What a Nanobody Meets on Ribosomal Protein eS24

The surface in question is a strongly acidic strand, flanked by a second strand, a short stretch of helix and the loops beside them. It belongs to the small ribosomal subunit protein eS24 from Methanothermobacter, and the sequence used here may be only one domain of it. The binder covering it is a nanobody, a single antibody domain that makes its contacts through three loops, CDR1, CDR2 and CDR3. Every structure and every verdict below is computed, not measured.

Target sequence: MEIKITDEKENPLLSRTEIKFECLYHGEPTPKILEVKKKLVAMLNSDKDLLVVDALKPYFGEGKAKGYAKLYQDKKALEEIEQKHVIEKNLEEKMETEGEE
Starting binder sequence: QVQLVESGGGSVQAGGSLRLSCAASGQTLSLLALGWFRQAPGKEREGVAALRTILGTTYYADSVKGRFTVSLDNAKNTVYLQMNSLKPEDTALYYCAASKRYGSLALNAGDYDYWGQGTQVTVSA

Here is the predicted structure of the unmutated complex.
């Protein structure tokens, strides 16, 4: 799938940037929130713990979806401001541990 | 590594114009934000203008809106600050800054990792 950032707007009162995007996936199922989040974090070179994907709304019959994400200044701002269900949708699945041992 | 070198500062009378330049060199293809900050004597450094490179979106402090314009020449890796209708309160040391990441606010100095040495702008009454 491809992501095209279409708009950005700052919200200084909430210490975040609000991002609109389109997700293109013709002939495939709607992508999962975490797959979209991973691509957005890479595109913005941002901290995965500071970005949430709020919504992904498919266009009827078009193989694309309109998306909305928020990038917070720090984790405290995100935890104080963001809705619990949005935070939970953005929790990363457990990954293989890095080679600490 | 990114290096930033400002130029174009100087002295001008109120109502005048100056154009600041900031030449970027090194690993510049990964830059996602470019900004101008200023610091007057005895005051905190403040954001003036910034440009985010994905959409080309520009951001301005309220005090400079309509008077200052930030722009980027990708071919020269040079960001500009056109300053029109200058006022004595615009007197400051002006810094160019760059970041390889999106921060939450484009005029937040804490989100910028690379800084120039600064160029002085002095506006007399």
């Amino acid at each position: 799938m491809e992501i095209k950032i279409t708009d950005e707007k700052e919200n200084p009162l909430l210490s975040r940037t609000e991002i609109k995007f389109e997700c293109l996936y013709h002939g495939e199922p709607t992508p999962k929130i975490l797959e979209v989040k991973k691509k957005l974090v890479a595109m913005l070179n941002s901290d995965k713990d500071l970005l949430v994907v709020d919504a992904l709304k498919p266009y009827f019959g078009e193989g694309k979806a309109k998306g909305y994400a928020k990038l917070y200044q720090d984790k405290k701002a995100l935890e104080e401001i963001e809705q619990k269900h949005v935070i939970e949708k953005n929790l990363e699945e457990k990954m293989e541990t890095e080679g600490e041992e | 590594q990114v290096q930033l070198v400002e130029s174009g500062g100087g002295s001008v009378q109120a109502g005048g114009s100056l154009r600041l330049s900031c030449a970027a060199s090194g690993q510049t293809l990964s830059l996602l934000a470019l900004g101008w900050f200023r610091q007057a004597p005895g005051k905190e450094r403040e954001g003036v203008a910034a440009l985010r490179t994905i959409l080309g979106t520009t951001y301005y402090a309220d005090s400079v809106k309509g008077r200052f314009t930030v722009s980027l020449d990708n071919a020269k890796n040079t960001v500009y600050l056109q300053m029109n209708s200058l006022k004595p309160e615009d007197t400051a040391l002006y810094y160019c800054a760059a970041s390889k990441r999106y921060g939450s606010l484009a005029l937040n100095a804490g989100d910028y990792d690379y800084w120039g040495q600064g160029t002085q702008v002095t506006v007399s009454a």

Numbering runs sequentially along each chain. In the starting model, binder Arg52 (CDR2) forms salt bridges with target Glu8 and Glu10, while its neighbors Ile54 and Leu55 rest on target Ile5. Binder Thr57 and Tyr59 hydrogen-bond to Glu8. In CDR3, binder Tyr102 reaches Glu8, Leu44 and Leu71, Leu105 sits against Glu10 and Pro12, and Ala106 makes a backbone hydrogen bond to Glu10. From CDR1, binder Leu32 touches Leu44. This design is the first incumbent, and each candidate is judged against the incumbent of its moment.

Q: Evaluate the candidate p.Tyr102Ser: is it predicted to be a better binder, a worse binder, or equivalent?

A: A much worse binder, by prediction, so the incumbent stays. Tyr102 hydrogen-bonds to target Glu8, covers Leu44 and Leu71, and pairs backbone to backbone with Leu44. With Ser102 the model finds no arrangement it trusts. Serine is probably too small to cover those leucines.

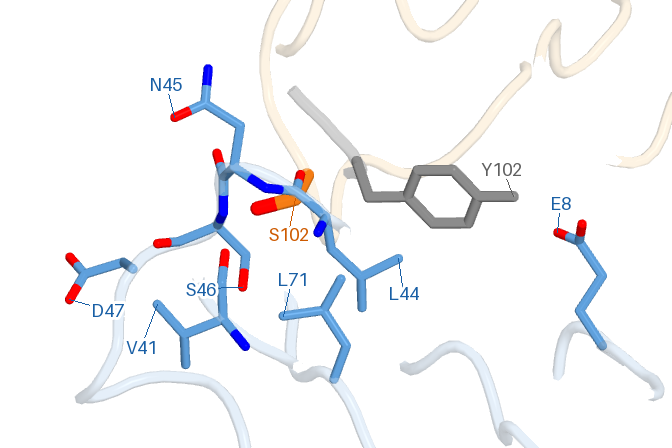
Close-up of p.Tyr102Ser laid onto the earlier design's pose, near target Glu8, Leu44 and Leu71, with the old side chain gray, the new one orange and the target's residues blue. Only one of the repeated predictions is pictured each time, with dashes for its possible hydrogen bonds; the text goes by what most predictions agree on, which may be fewer bonds.

Q: Is p.Leu32Met + p.Tyr102Phe a predicted upgrade?

A: No, a steep downgrade is predicted, and the incumbent stays. Leu32 touches target Leu44, and Tyr102 spans Glu8, Leu44 and Leu71. Neither replacement is placed with confidence. Phenylalanine lacks the hydroxyl needed for tyrosine's hydrogen bond to Glu8, which may matter, but the pair does not show which mutation does the harm.

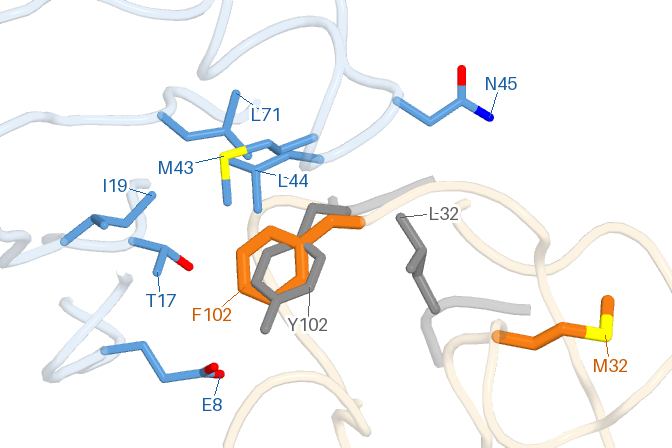
Close-up of p.Tyr102Phe and p.Leu32Met, with target Glu8, Leu44 and Leu71 among the residues drawn.

Q: We would like to know, if possible, whether the p.Leu55Pro + p.Leu105Arg variant should be considered a downgrade from the incumbent in the predictions.

A: Yes, a large downgrade, and the incumbent stays. Leu55 lies along target Ile5, Thr6, Asp7 and Glu8, while Leu105 sits on Glu10 and Pro12. The predicted complex loses its definition at both positions. Proline is smaller than leucine and may cover less of that strand. Arg105 brings a positive charge near Glu10, yet no benefit shows.

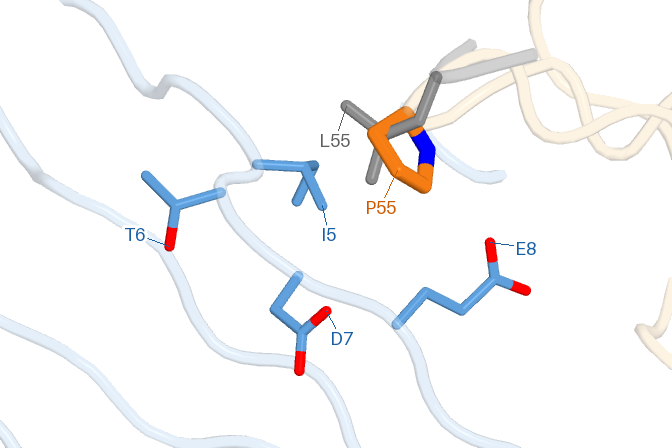
Close-up of p.Leu55Pro beside target Ile5, Thr6, Asp7 and Glu8.

Q: Is p.Leu32Pro + p.Ala106Asp expected to increase the affinity of the binder for the target?

A: No; a large decrease is expected, and the incumbent stays. Leu32 rests on target Leu44, and Ala106 holds Glu10 through its backbone. After the change, neither contact can be read from a reliable model. Asp106 would put a negative charge near the negative Glu10, a likely source of repulsion, though Pro32 could be equally to blame.

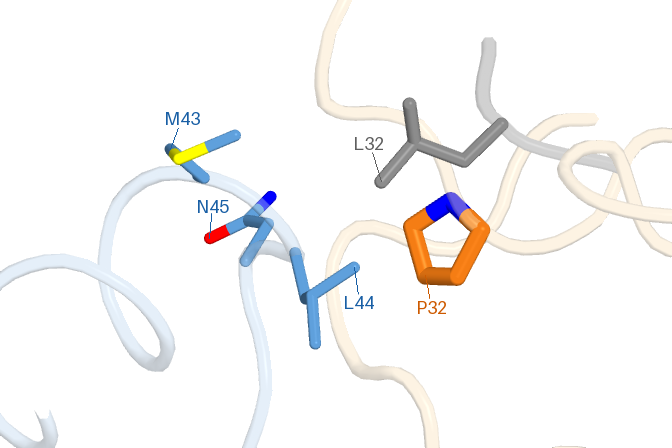
Close-up of p.Leu32Pro near target Met43, Leu44 and Asn45.

Q: Evaluate the candidate p.Leu55Asn + p.Ala106His: is it predicted to be a better binder, a worse binder, or equivalent?

A: A far worse binder, by prediction, and the incumbent is unchanged. Leu55 again gives up its place along target Ile5 to Glu8, and Ala106 its backbone bond to Glu10, with no dependable pose in return. Asparagine is polar, probably a poor match for Ile5, but the two mutations cannot be separated.

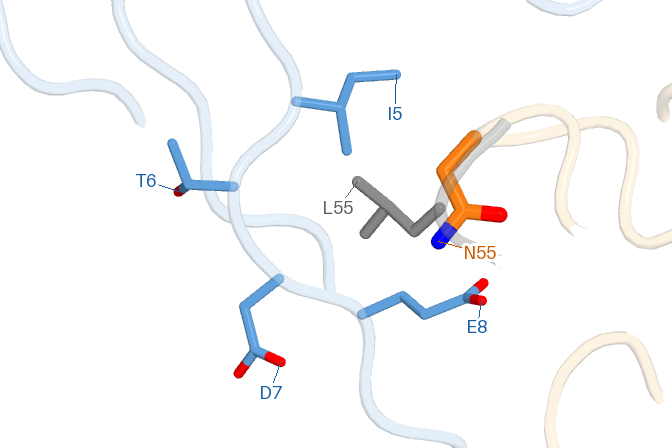
Close-up of p.Leu55Asn beside target Ile5, Thr6, Asp7 and Glu8.

Q: Is p.Leu55Phe + p.Leu105Ile a predicted upgrade?

A: No, a large downgrade is predicted, and the incumbent stays. This time the pose can be read. Phe55 keeps target Ile5, Thr6 and Asp7 but loses Glu8, and Ile105 keeps Glu10 but loses Pro12. Those losses look too modest to explain so large a fall.

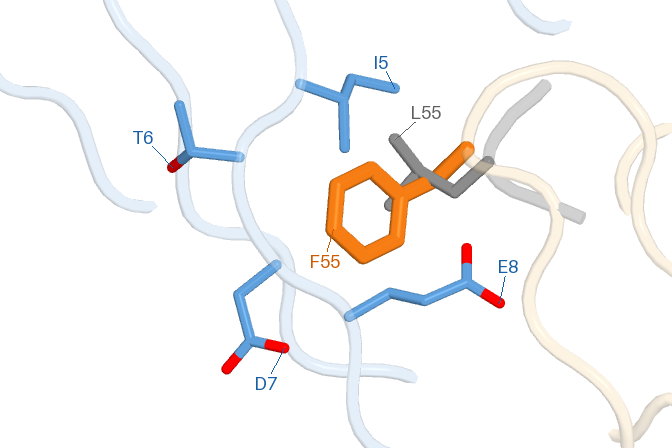
Close-up of p.Leu55Phe beside target Ile5, Thr6, Asp7 and Glu8.

Q: We would like to know, if possible, whether the p.Leu55Pro + p.Asn108Trp variant should be considered a downgrade from the incumbent in the predictions.

A: Yes, a large downgrade, and the incumbent stays. Pro55 holds target Ile5 and Glu8 but drops Thr6 and Asp7, in keeping with its smaller size. Residue 108, in CDR3, only grazes Gln73 before and after. Elsewhere, binder Ile54 leaves Ile5 and Ser104 loses its hydrogen bond to the backbone of Gln73, while Tyr59 gains contact with Glu8.

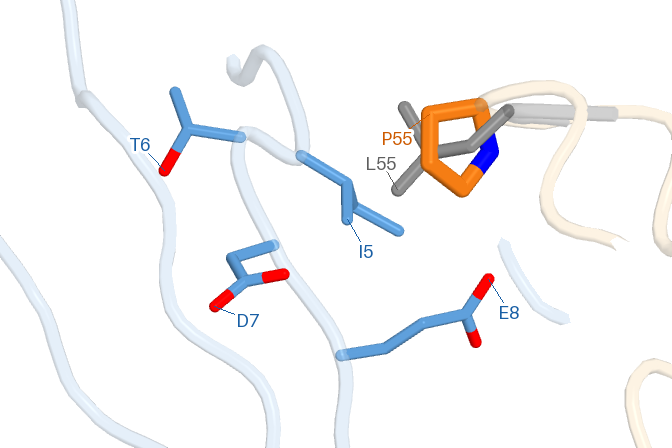
Close-up of p.Leu55Pro, from the candidate that also carries p.Asn108Trp, beside target Ile5, Thr6, Asp7 and Glu8.

Q: Is p.Arg52Lys + p.Tyr102Arg expected to increase the affinity of the binder for the target?

A: No; a large decrease is expected, and the incumbent stays. Arg52 has salt bridges to target Glu8 and Glu10 and a hydrogen bond to Thr17; Tyr102 covers Glu8, Leu44 and Leu71. No trustworthy placement remains for either. Lys52 keeps the positive charge, whereas Arg102 sets a charge against leucines, so the second change is the likelier suspect, though this is not isolated.

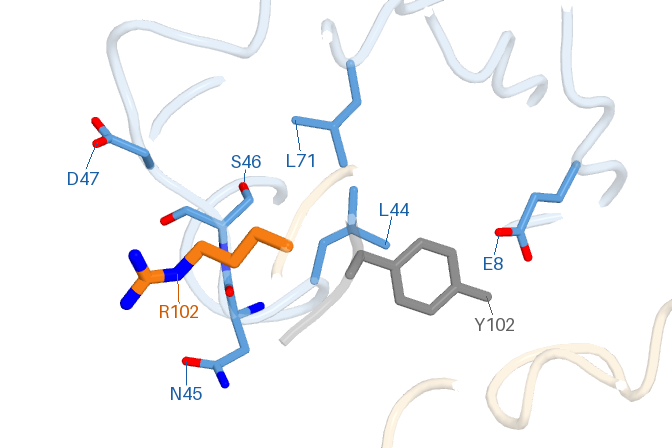
Close-up of p.Tyr102Arg near target Glu8, Leu44 and Leu71.

Q: Evaluate the candidate p.Leu105Phe + p.Asn108Leu: is it predicted to be a better binder, a worse binder, or equivalent?

A: A better binder, by prediction, and it becomes the incumbent. Leu105 touches target Glu10 and Pro12; Phe105 touches those plus Asn11, Ser15, Arg16 and Gln73. Its larger aromatic ring probably covers more surface. Leu108 still merely brushes Gln73. There are costs: Arg52 loses its hydrogen bond to Thr17, and Ser104 loses Tyr72 and a hydrogen bond to the backbone of Gln73.

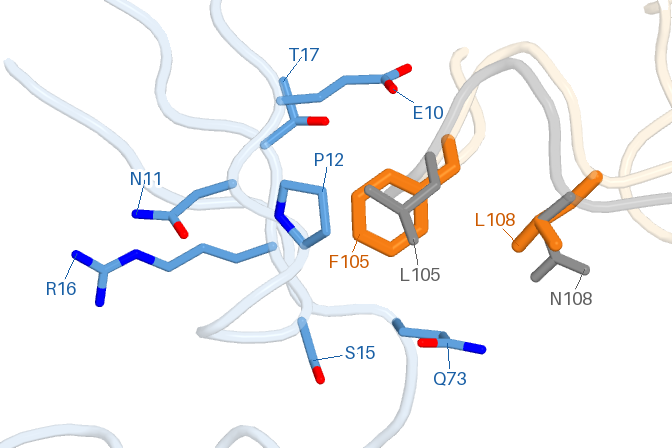
Close-up of p.Leu105Phe and p.Asn108Leu, with target Glu10, Pro12, Arg16 and Gln73 among the residues drawn.

Q: Is p.Tyr59Lys + p.Phe105His a predicted upgrade?

A: No, a downgrade is predicted, and the incumbent stays. Lys59, like Tyr59 before it, lies against target Glu10. His105 keeps only Glu10 and Ser15 of the six residues Phe105 touches, perhaps because its ring is smaller and more polar. Binder Arg52 also loses packing on Glu8, and Tyr102 loses Ile19 and Leu71.

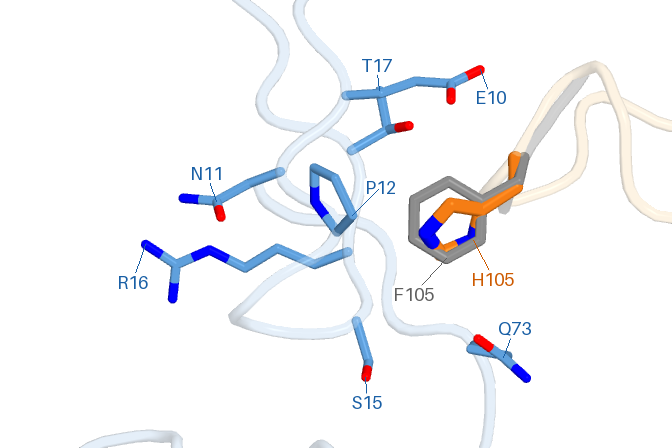
Close-up of p.Phe105His, with target Glu10, Pro12, Ser15 and Gln73 among the residues drawn.

Q: We would like to know, if possible, whether the p.Tyr59Met variant should be considered a downgrade from the incumbent in the predictions.

A: No, an upgrade, and it becomes the incumbent. Met59 touches target Glu10, just as Tyr59 does, and Arg52 even loses its salt bridge with Glu8 while keeping the one with Glu10. The contacts do not explain the gain, but the mutation stands alone, so the credit is its own.

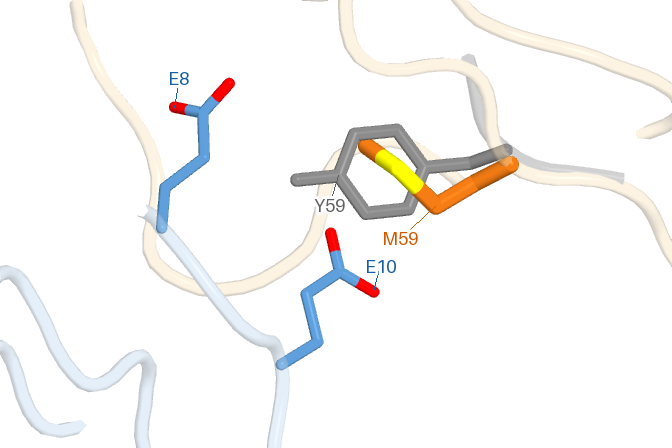
Close-up of p.Tyr59Met near target Glu8 and Glu10.

Q: Is p.Phe105Leu expected to increase the affinity of the binder for the target?

A: No; a decrease is expected, and the incumbent stays. Leu105 retreats to target Glu10 and Pro12, giving up Asn11, Ser15, Arg16 and Gln73, as its smaller size would suggest. Arg52 regains its Glu8 salt bridge and Thr17 hydrogen bond, and Ser104 regains Tyr72, yet these do not make up the difference. Here phenylalanine's advantage over leucine is isolated.

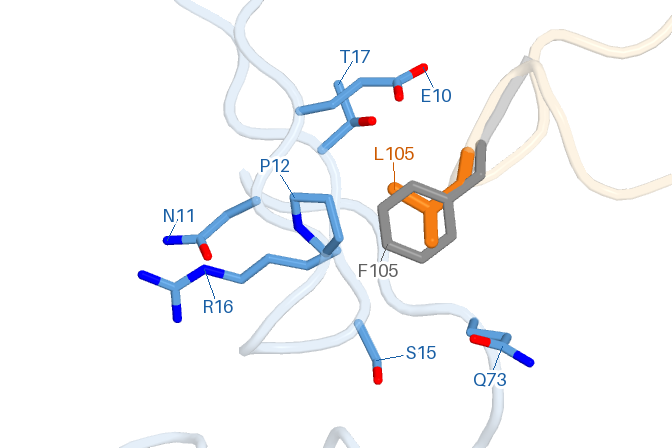
Close-up of p.Phe105Leu, with target Glu10, Pro12, Arg16 and Gln73 among the residues drawn.

Q: Evaluate the candidate p.Phe105Tyr: is it predicted to be a better binder, a worse binder, or equivalent?

A: A much worse binder, by prediction, and the incumbent stays. Tyr105 touches only target Glu10. Ser104 picks up Arg16, Tyr72 and a hydrogen bond to the backbone of Gln73, without rescuing the design. The ring is still aromatic, so the added polar hydroxyl is the probable problem.

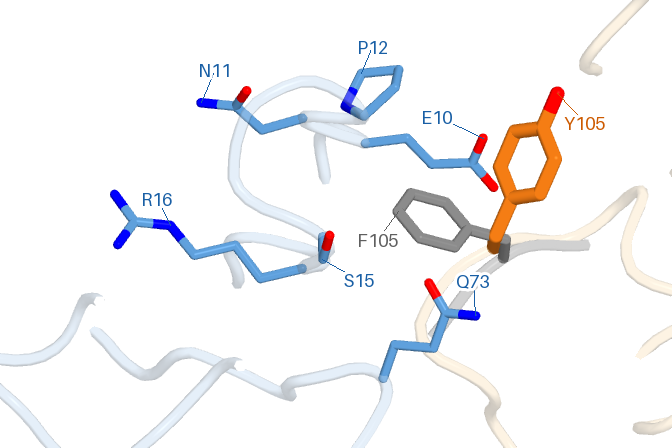
Close-up of p.Phe105Tyr, with target Glu10, Pro12, Arg16 and Gln73 among the residues drawn.

Q: Is p.Ser104Ala + p.Ala106Val a predicted upgrade?

A: Yes, an upgrade is predicted, and it becomes the incumbent. Ala104 keeps the backbone hydrogen bond to target Thr17 and the contact with Gln73, exchanging Leu71 for Arg16. Val106 keeps the backbone bond to Glu10. The serine's side chain makes no hydrogen bond in this incumbent, so losing its hydroxyl probably costs little. Which mutation helps remains open.

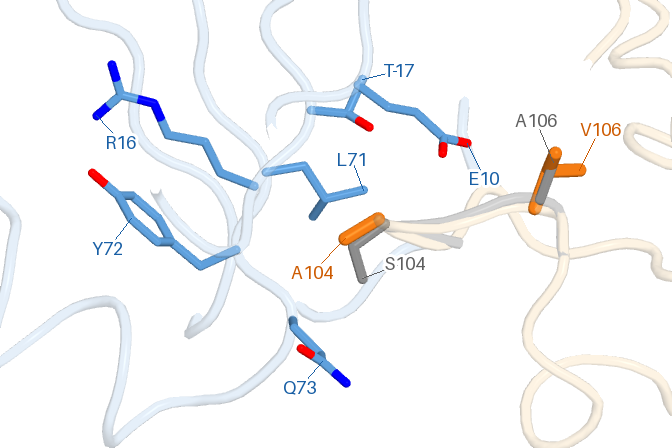
Close-up of p.Ser104Ala and p.Ala106Val, with target Glu10, Arg16, Thr17 and Gln73 among the residues drawn.

Q: We would like to know, if possible, whether the p.Thr57Asp + p.Gly103Ala variant should be considered a downgrade from the incumbent in the predictions.

A: Yes, a large downgrade, and the incumbent stays. Thr57 hydrogen-bonds to target Glu8, and Gly103 lies at the fringe of Thr17 and Leu71. The new model commits to no clear pose. Asp57 would face Glu8 with a like charge, a plausible cause, but Ala103 is not ruled out.

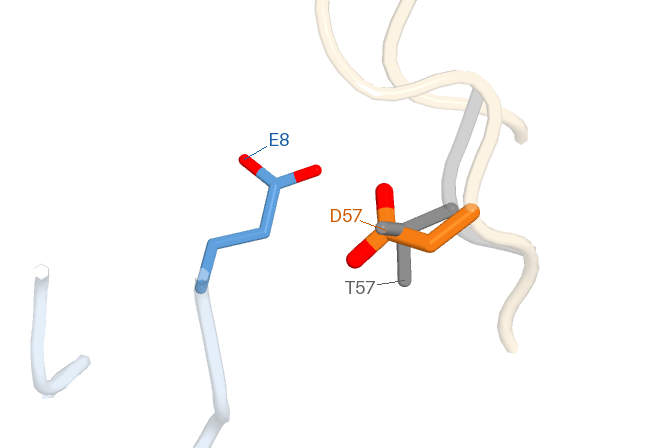
Close-up of p.Thr57Asp laid onto the earlier design's pose, near target Glu8.

Q: Is p.Arg52Asn expected to increase the affinity of the binder for the target?

A: No; a large decrease is expected, and the incumbent stays. Arg52 packs against target Glu8 and has a salt bridge with Glu10. Asn52 leaves the model without a convincing interface. Asparagine carries no charge to answer these acids, which probably explains the loss, and no second mutation clouds the result.

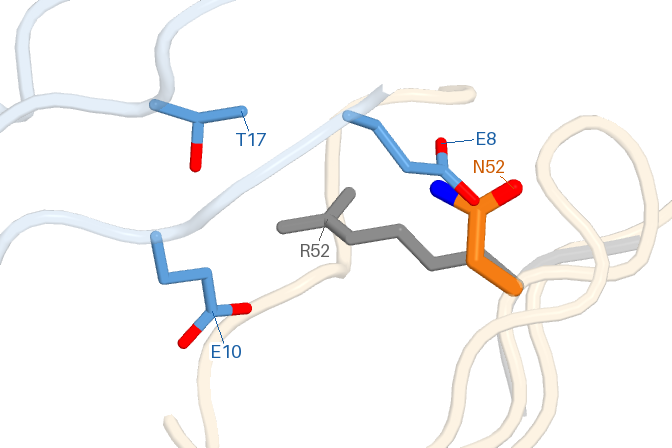
Close-up of p.Arg52Asn laid onto the earlier design's pose, near target Glu8, Glu10 and Thr17.

Q: Evaluate the candidate p.Met59Leu + p.Phe105Ile: is it predicted to be a better binder, a worse binder, or equivalent?

A: Equivalent, by prediction, and the incumbent stays. Leu59 still touches target Glu10. Ile105 gives up Asn11, Pro12 and Arg16 but keeps Glu10, Ser15 and Gln73, adding a backbone hydrogen bond to Gln73. Arg52 regains its bond to Thr17, Ala104 gains Leu71 and Leu108 gains Gln73. These gains may offset the losses.

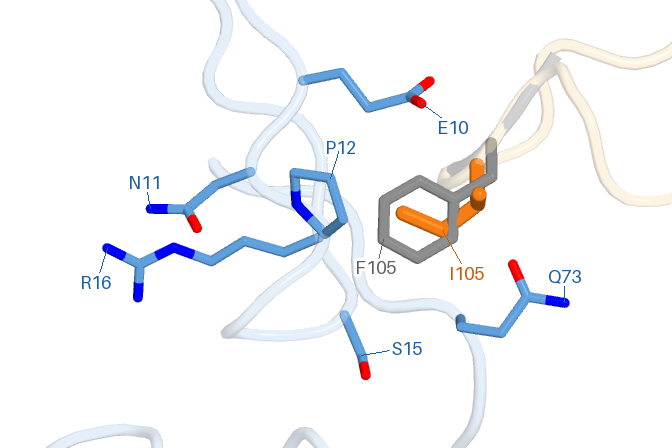
Close-up of p.Phe105Ile, with target Glu10, Pro12, Ser15 and Gln73 among the residues drawn.

The best design overall is therefore the last incumbent, the start plus p.Tyr59Met + p.Ser104Ala + p.Leu105Phe + p.Ala106Val + p.Asn108Leu. It is predicted to be far better than the start, with a confidently modelled interface.

Final binder sequence: QVQLVESGGGSVQAGGSLRLSCAASGQTLSLLALGWFRQAPGKEREGVAALRTILGTTMYADSVKGRFTVSLDNAKNTVYLQMNSLKPEDTALYYCAASKRYGAFVLLAGDYDYWGQGTQVTVSA

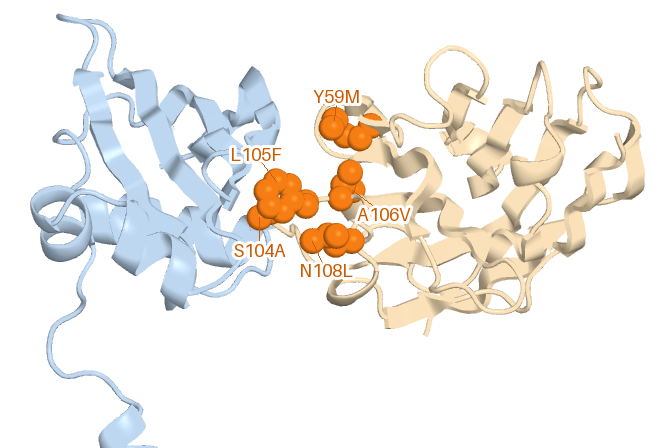
The whole final complex, with the target pale blue, the binder pale orange and the side chains that differ from the start shown as orange spheres.

So what does this target want from a binder? The predictions favor a positive charge facing Glu8 and Glu10: arginine at 52 is strongly preferred to asparagine, while lysine is tried only alongside another mutation. They favor tyrosine at 102, which joins Glu8 to the greasy patch of Leu44 and Leu71; serine alone is enough to undo it. At 105 they favor a broad nonpolar side chain. Phenylalanine beats leucine and tyrosine in single swaps, though isoleucine holds level when leucine sits at 59. At 59, methionine beats tyrosine.

Other lessons are softer. Leucine at 55, along Ile5 to Glu8, and leucine at 32, on Leu44, look worth keeping, but their replacements are only ever tried in pairs. Alanine at 104 and valine at 106 help together, with the credit unshared, and leucine at 108 has no separate test. As for what to avoid, the predictions count most clearly against losing the charge at 52 or the large aromatic at 102, and against adding a hydroxyl to the ring at 105. New acids near Glu8 or Glu10 also look unwise, though both examples come with a second mutation.